# Editing a minibinder against a CENP-V/GFA domain protein

The starting design is an 85-residue minibinder with three helices and a long loop after the first. It sits against a CENP-V/GFA domain-containing protein from Sphingomonadales, its helices covering a hydrophobic helical stretch near the end of the target sequence and its loop reaching across neighboring aromatic and charged residues.

Target sequence: MADDILISTCQCGKVQCQGVGRPIISGVCYCDDCQAGADMVEALDGAAQVRDDDGGSHYLTYRDDRFSCTKRADLLRAYKNRPDAPTDRMVASCCNTAMFLKFSKGHWTSAYARRFEGDAPSVEMRTQMRFRDSDLPLPDDAPNYQTFGVRLFWRLLTSRIAMIFG

Starting design: QPFRVSVRELTRLFRRNLRRIKDYFFGPNDDDMFPDIFNGDDLNEELVDELERLFRQWVRRKLARGQARLVQRIYQLFQRIVRQQ

The binder's helices meet target Phe153, Trp154, Leu157, Ile161 and Phe165, while its loop reaches target Phe103, Trp108, Arg82 and Arg130. All structures and outcomes here come from computation, with nothing measured in a lab.

1. What does Phe25Leu do in the first helix? Result: it is predicted to improve binding and is carried forward. The phenylalanine lies against target Leu157, Arg160, Ile161 and Ile164. Leucine keeps the first two and the backbone hydrogen bond to Arg160, while binder Asn29 gains contact with target Lys105. The smaller side chain may let the adjoining loop settle better.

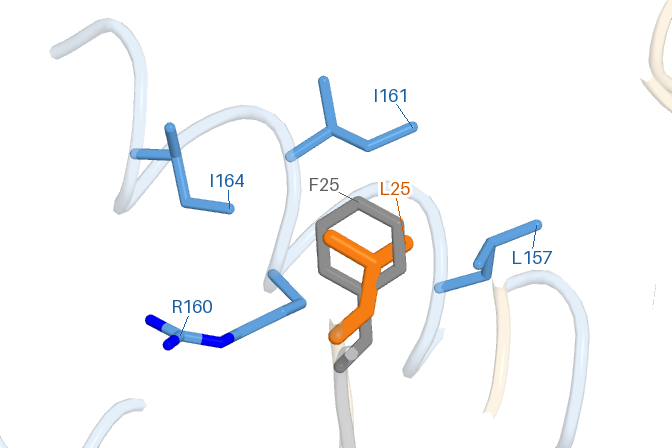
Phe25Leu beside target Leu157, Arg160, Ile161 and Ile164, with the old side chain gray, the new one orange and the target's residues blue. Throughout, dashed lines are the polar contacts of just the one model drawn; only those that persist from model to model count as bonds in the text.

2. What about Leu70Gln in the third helix? Result: predicted binding is about the same, and leucine stays. Leucine touches target Phe165, whereas the polar glutamine finds no lasting partner, which suggests this contact contributes little.

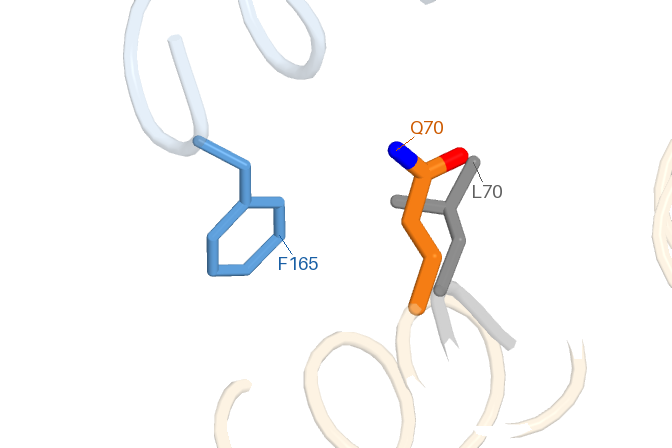
Leu70Gln near target Phe165.

3. How does Leu51Lys fare in the second helix? Result: this design is expected to be a much weaker binder. Leucine nestles among target Val150, Phe153 and Trp154; lysine retains only Phe153, and several first-helix contacts also disappear. Placing a charge in this hydrophobic patch is probably costly.

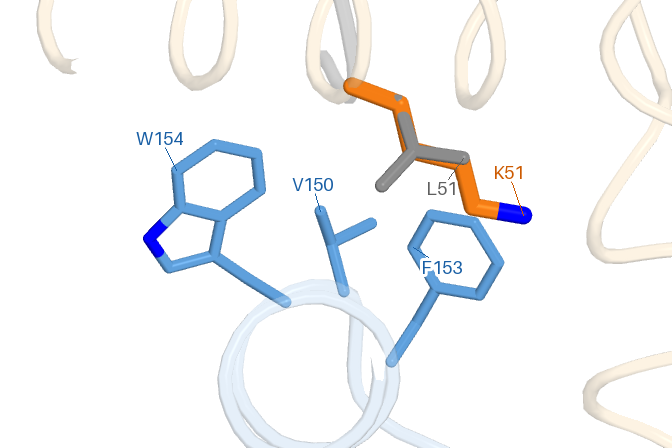
Leu51Lys with target Val150, Phe153 and Trp154.

4. What happens with Arg73Ala in the third helix? Result: the prediction hardly moves, so the edit is not kept. Alanine touches target Phe165 just as arginine does, so the long, charged side chain seems dispensable.

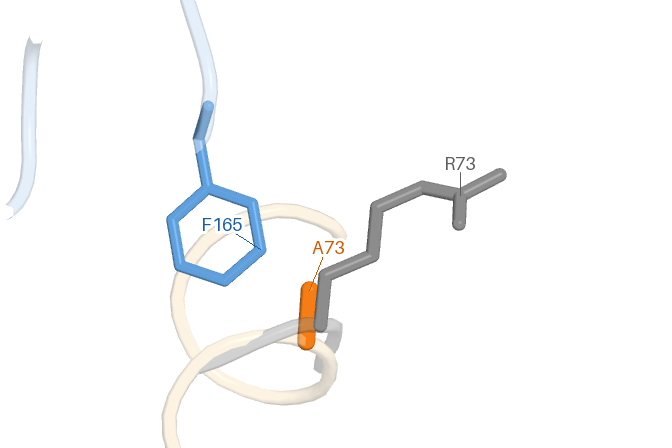
Arg73Ala beside target Phe165.

5. What comes of Phe14Leu + Asp30Gln + Met33Phe? Result: binding is expected to be similar, and the best design so far stands. In the loop, Gln30 reaches target Phe103, and Phe33 preserves methionine's contacts with target Phe103 and Trp108. In the first helix, positions 14 and 25 both lose target Leu157. Gains and losses may cancel, but the edits cannot be judged separately.

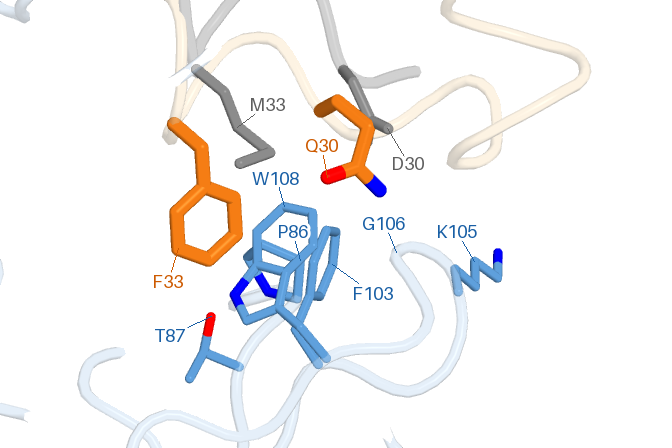
Met33Phe and Asp30Gln among target residues including Phe103, Lys105 and Trp108.

6. How does the first helix take Leu25Lys? Result: the edit is predicted to impair binding severely. Leucine rests on target Leu157 and Arg160, but the lysine variant cannot be placed reliably, so its contacts are unknown. A positive charge between a hydrophobic residue and an arginine is plausibly unfavorable.

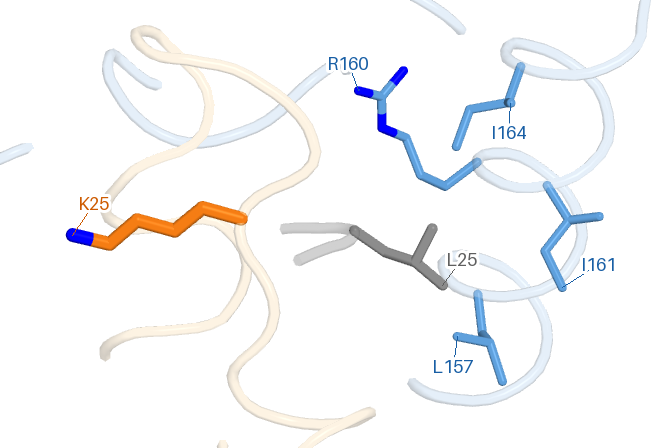
Leu25Lys, laid onto the earlier design's pose, with target Leu157, Arg160, Ile161 and Ile164.

7. What does Asn29Asp + Asp30Ser + Asp32Glu do in the loop? Result: a much stronger binder is expected, and all three edits are carried forward. Asp29 turns a simple contact with target Lys105 into a salt bridge. Ser30 settles against target Phe103, whereas the old aspartate only grazed Lys105. Position 32, without a steady partner in the preceding best design, now pairs with target Arg82 and touches Pro86, though it also approaches the like charge of target Asp33. Better charge pairing is a likely explanation, but no single edit can take the credit.

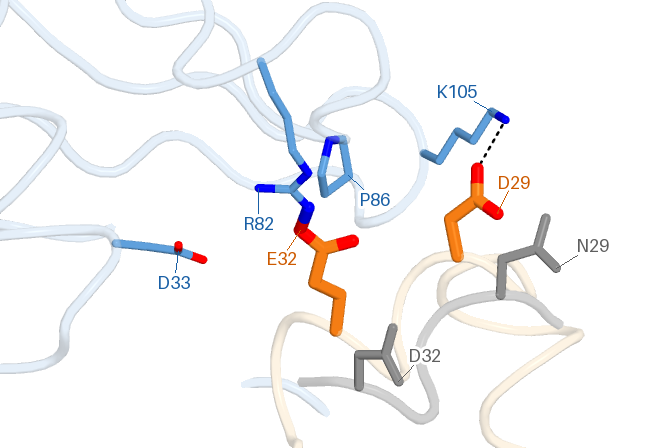
Asp32Glu and Asn29Asp with target Asp33, Arg82, Pro86 and Lys105.

8. What is the effect of Phe26Ile in the first helix? Result: it is predicted to impair binding. The ring spans target Gly106, Trp108, Phe153, Leu156, Leu157 and Arg160, while isoleucine reaches only Trp108, Phe153 and Leu157. Hydrophobicity alone appears insufficient here, as a short, branched side chain covers less surface.

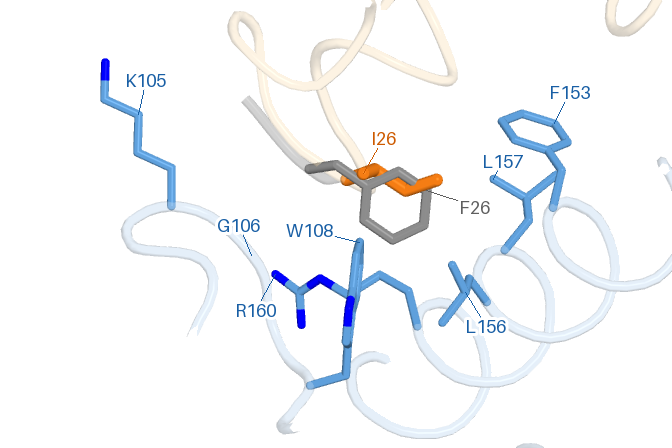
Phe26Ile among target residues including Trp108, Phe153, Leu156, Leu157 and Arg160.

9. How does the loop respond to Met33Asp? Result: the design is expected to bind far more weakly. Methionine lies against target Thr87, Phe103 and Trp108, but aspartate only skims the area, and binder Ser30 loses Phe103 too. A short, charged group probably suits this aromatic surface poorly.

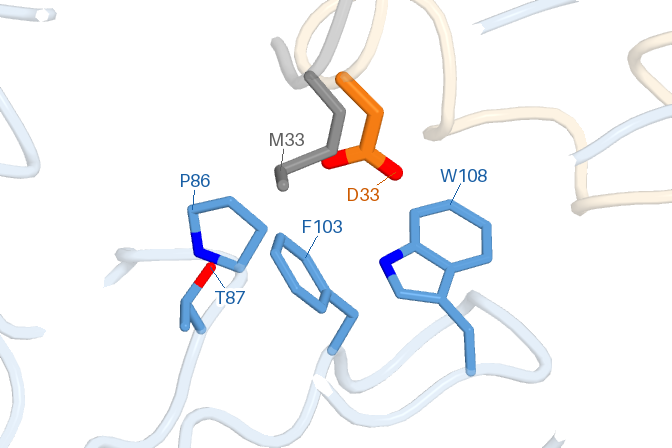
Met33Asp with target Pro86, Thr87, Phe103 and Trp108.

10. And Phe34Asp, one residue along? Result: a much weaker binder is predicted. Phenylalanine fits among target Trp108, Phe148, Phe153 and Leu156, and aspartate keeps only Phe148. The edit likely both uncovers a hydrophobic cluster and puts a charge beside it.

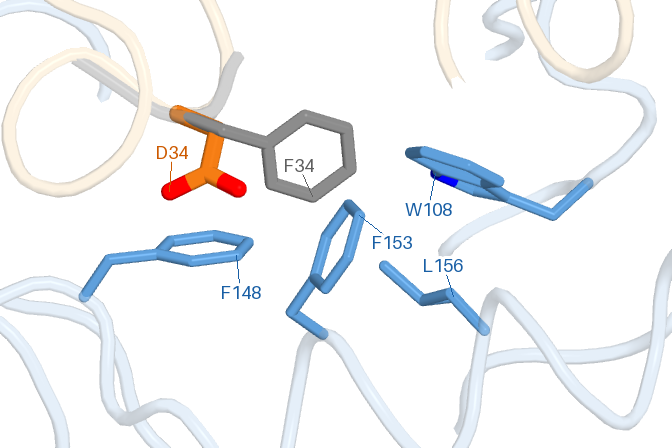
Phe34Asp with target Trp108, Phe148, Phe153 and Leu156.

11. What does Asn39Glu do later in the loop? Result: it is predicted to improve binding and joins the best design so far. Neither residue makes steady contact with the target. Elsewhere, binder Met33 gains target Pro86 and binder Phe34 loses target Leu156, shifts that do not clearly explain the outcome.

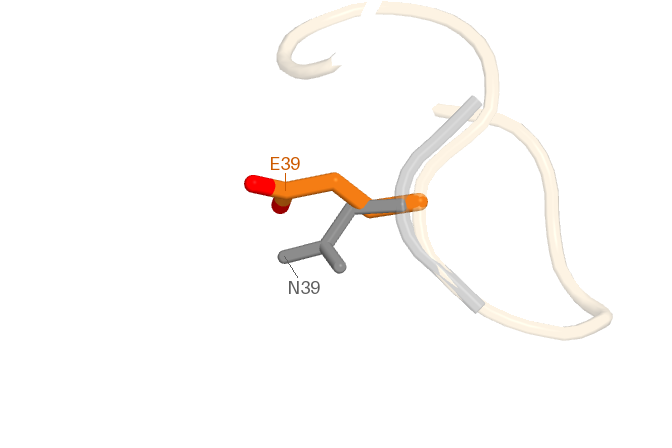
Asn39Glu, with no target residue close enough to be drawn.

12. How does Leu25Phe + Ser30Asp + Arg73Ala compare? Result: the combination is predicted to impair binding greatly. Phe25 regains target Ile161 and Ile164 but lacks the backbone hydrogen bond to Arg160. Asp30 only brushes target Phe103, the loop loses target Pro86, and Ala73 still touches target Phe165. Since Arg73Ala alone was neutral earlier, the two returns to starting residues are the likelier cause.

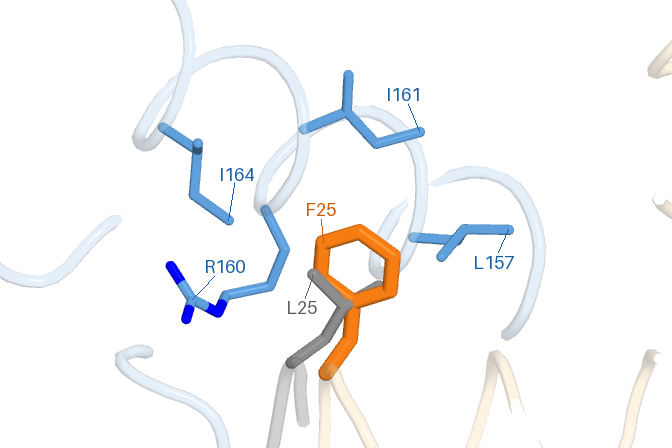
Leu25Phe with target Leu157, Arg160, Ile161 and Ile164.

13. What does Arg73Ala do alone on the best design so far? Result: predicted binding is essentially unchanged, and arginine stays. Contact with target Phe165 again survives, which supports tracing the previous loss to position 25, position 30 or both.

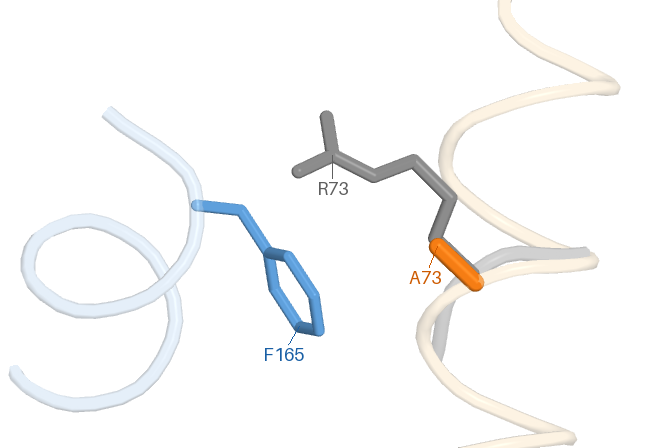
Arg73Ala next to target Phe165.

14. What follows from Phe14Leu + Leu47Phe + Phe55Arg, across the first two helices? Result: this is expected to be a far weaker binder. Phe47 makes fuller contact than leucine, meeting target Val150 and Phe153. However, Leu14 loses target Leu157, Arg55 loses target Trp154, and binder Trp58 slips off target Thr158 and Ile161. Trading a ring for a charge beside Trp154 is a plausible cause, though it is not tested alone.

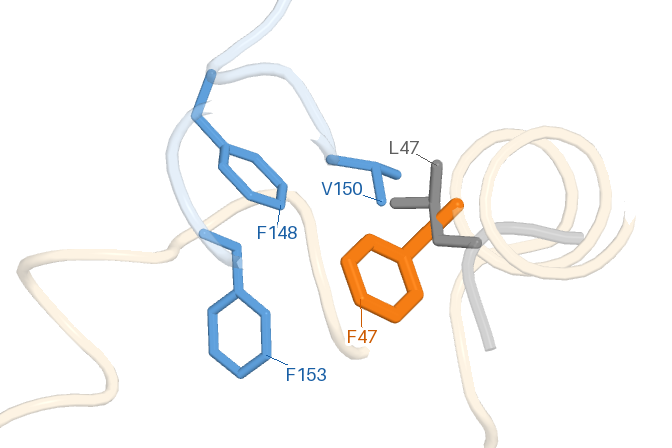
Leu47Phe with target Phe148, Val150 and Phe153.

15. Where does Ile37Tyr + Trp58Leu + Leu77Lys lead? Result: binding is predicted to weaken sharply. In the loop, Tyr37 keeps target Phe153 and adds contacts, including hydrogen bonds to the backbone of target Gly149 and Val150. In the second helix, Leu58 holds target Trp154 but loses Thr158 and Ile161. In the third, Lys77 still touches target Phe165, now bringing a charge. Poorer helix packing may outweigh the new loop contacts, but the individual effects are unresolved.

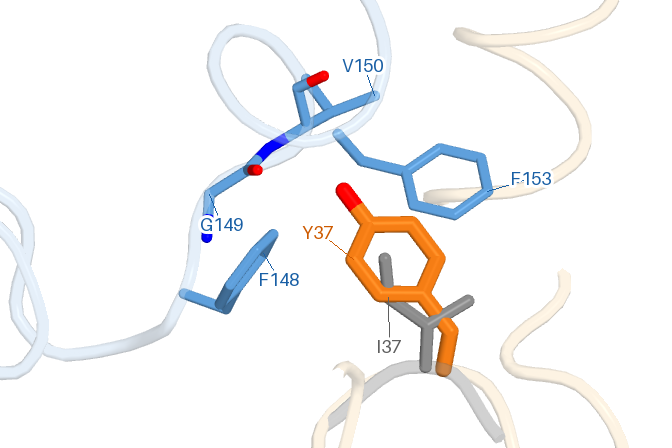
Ile37Tyr with target Phe148, Gly149, Val150 and Phe153.

The best design overall is design 11, carrying Phe25Leu + Asn29Asp + Asp30Ser + Asp32Glu + Asn39Glu. It has a confidently modelled interface and is expected to be a much stronger binder than the start.

Final design: QPFRVSVRELTRLFRRNLRRIKDYLFGPDSDEMFPDIFEGDDLNEELVDELERLFRQWVRRKLARGQARLVQRIYQLFQRIVRQQ

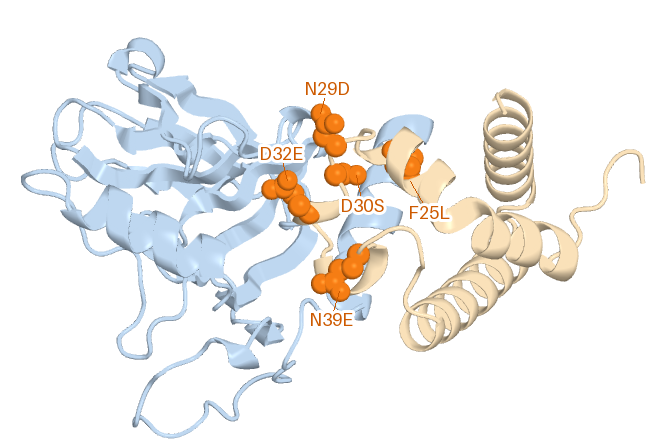
The whole final complex, with the target pale blue, the binder pale orange and side chains that differ from the start as orange spheres.

Against this target, the predictions favor a hydrophobic center. Binder Phe26, Met33 and Phe34 gather around target Trp108, and binder Leu51 covers target Val150 and Phe153. A ring does better than isoleucine at position 26, while leucine does better than a ring at 25. Aromatic residues at 55 and 58, facing target Trp154, also look worth keeping, although that evidence comes from combined edits.

Around that center, the predictions favor acidic residues at binder positions 29 and 32, facing target Lys105 and Arg82, together with serine at 30. Glutamate at 39 helps for unclear reasons, and positions 70 and 73 tolerate the edits tried. The clearest things to avoid are charges on the hydrophobic surface: lysine at 25 or 51, and aspartate at 33 or 34.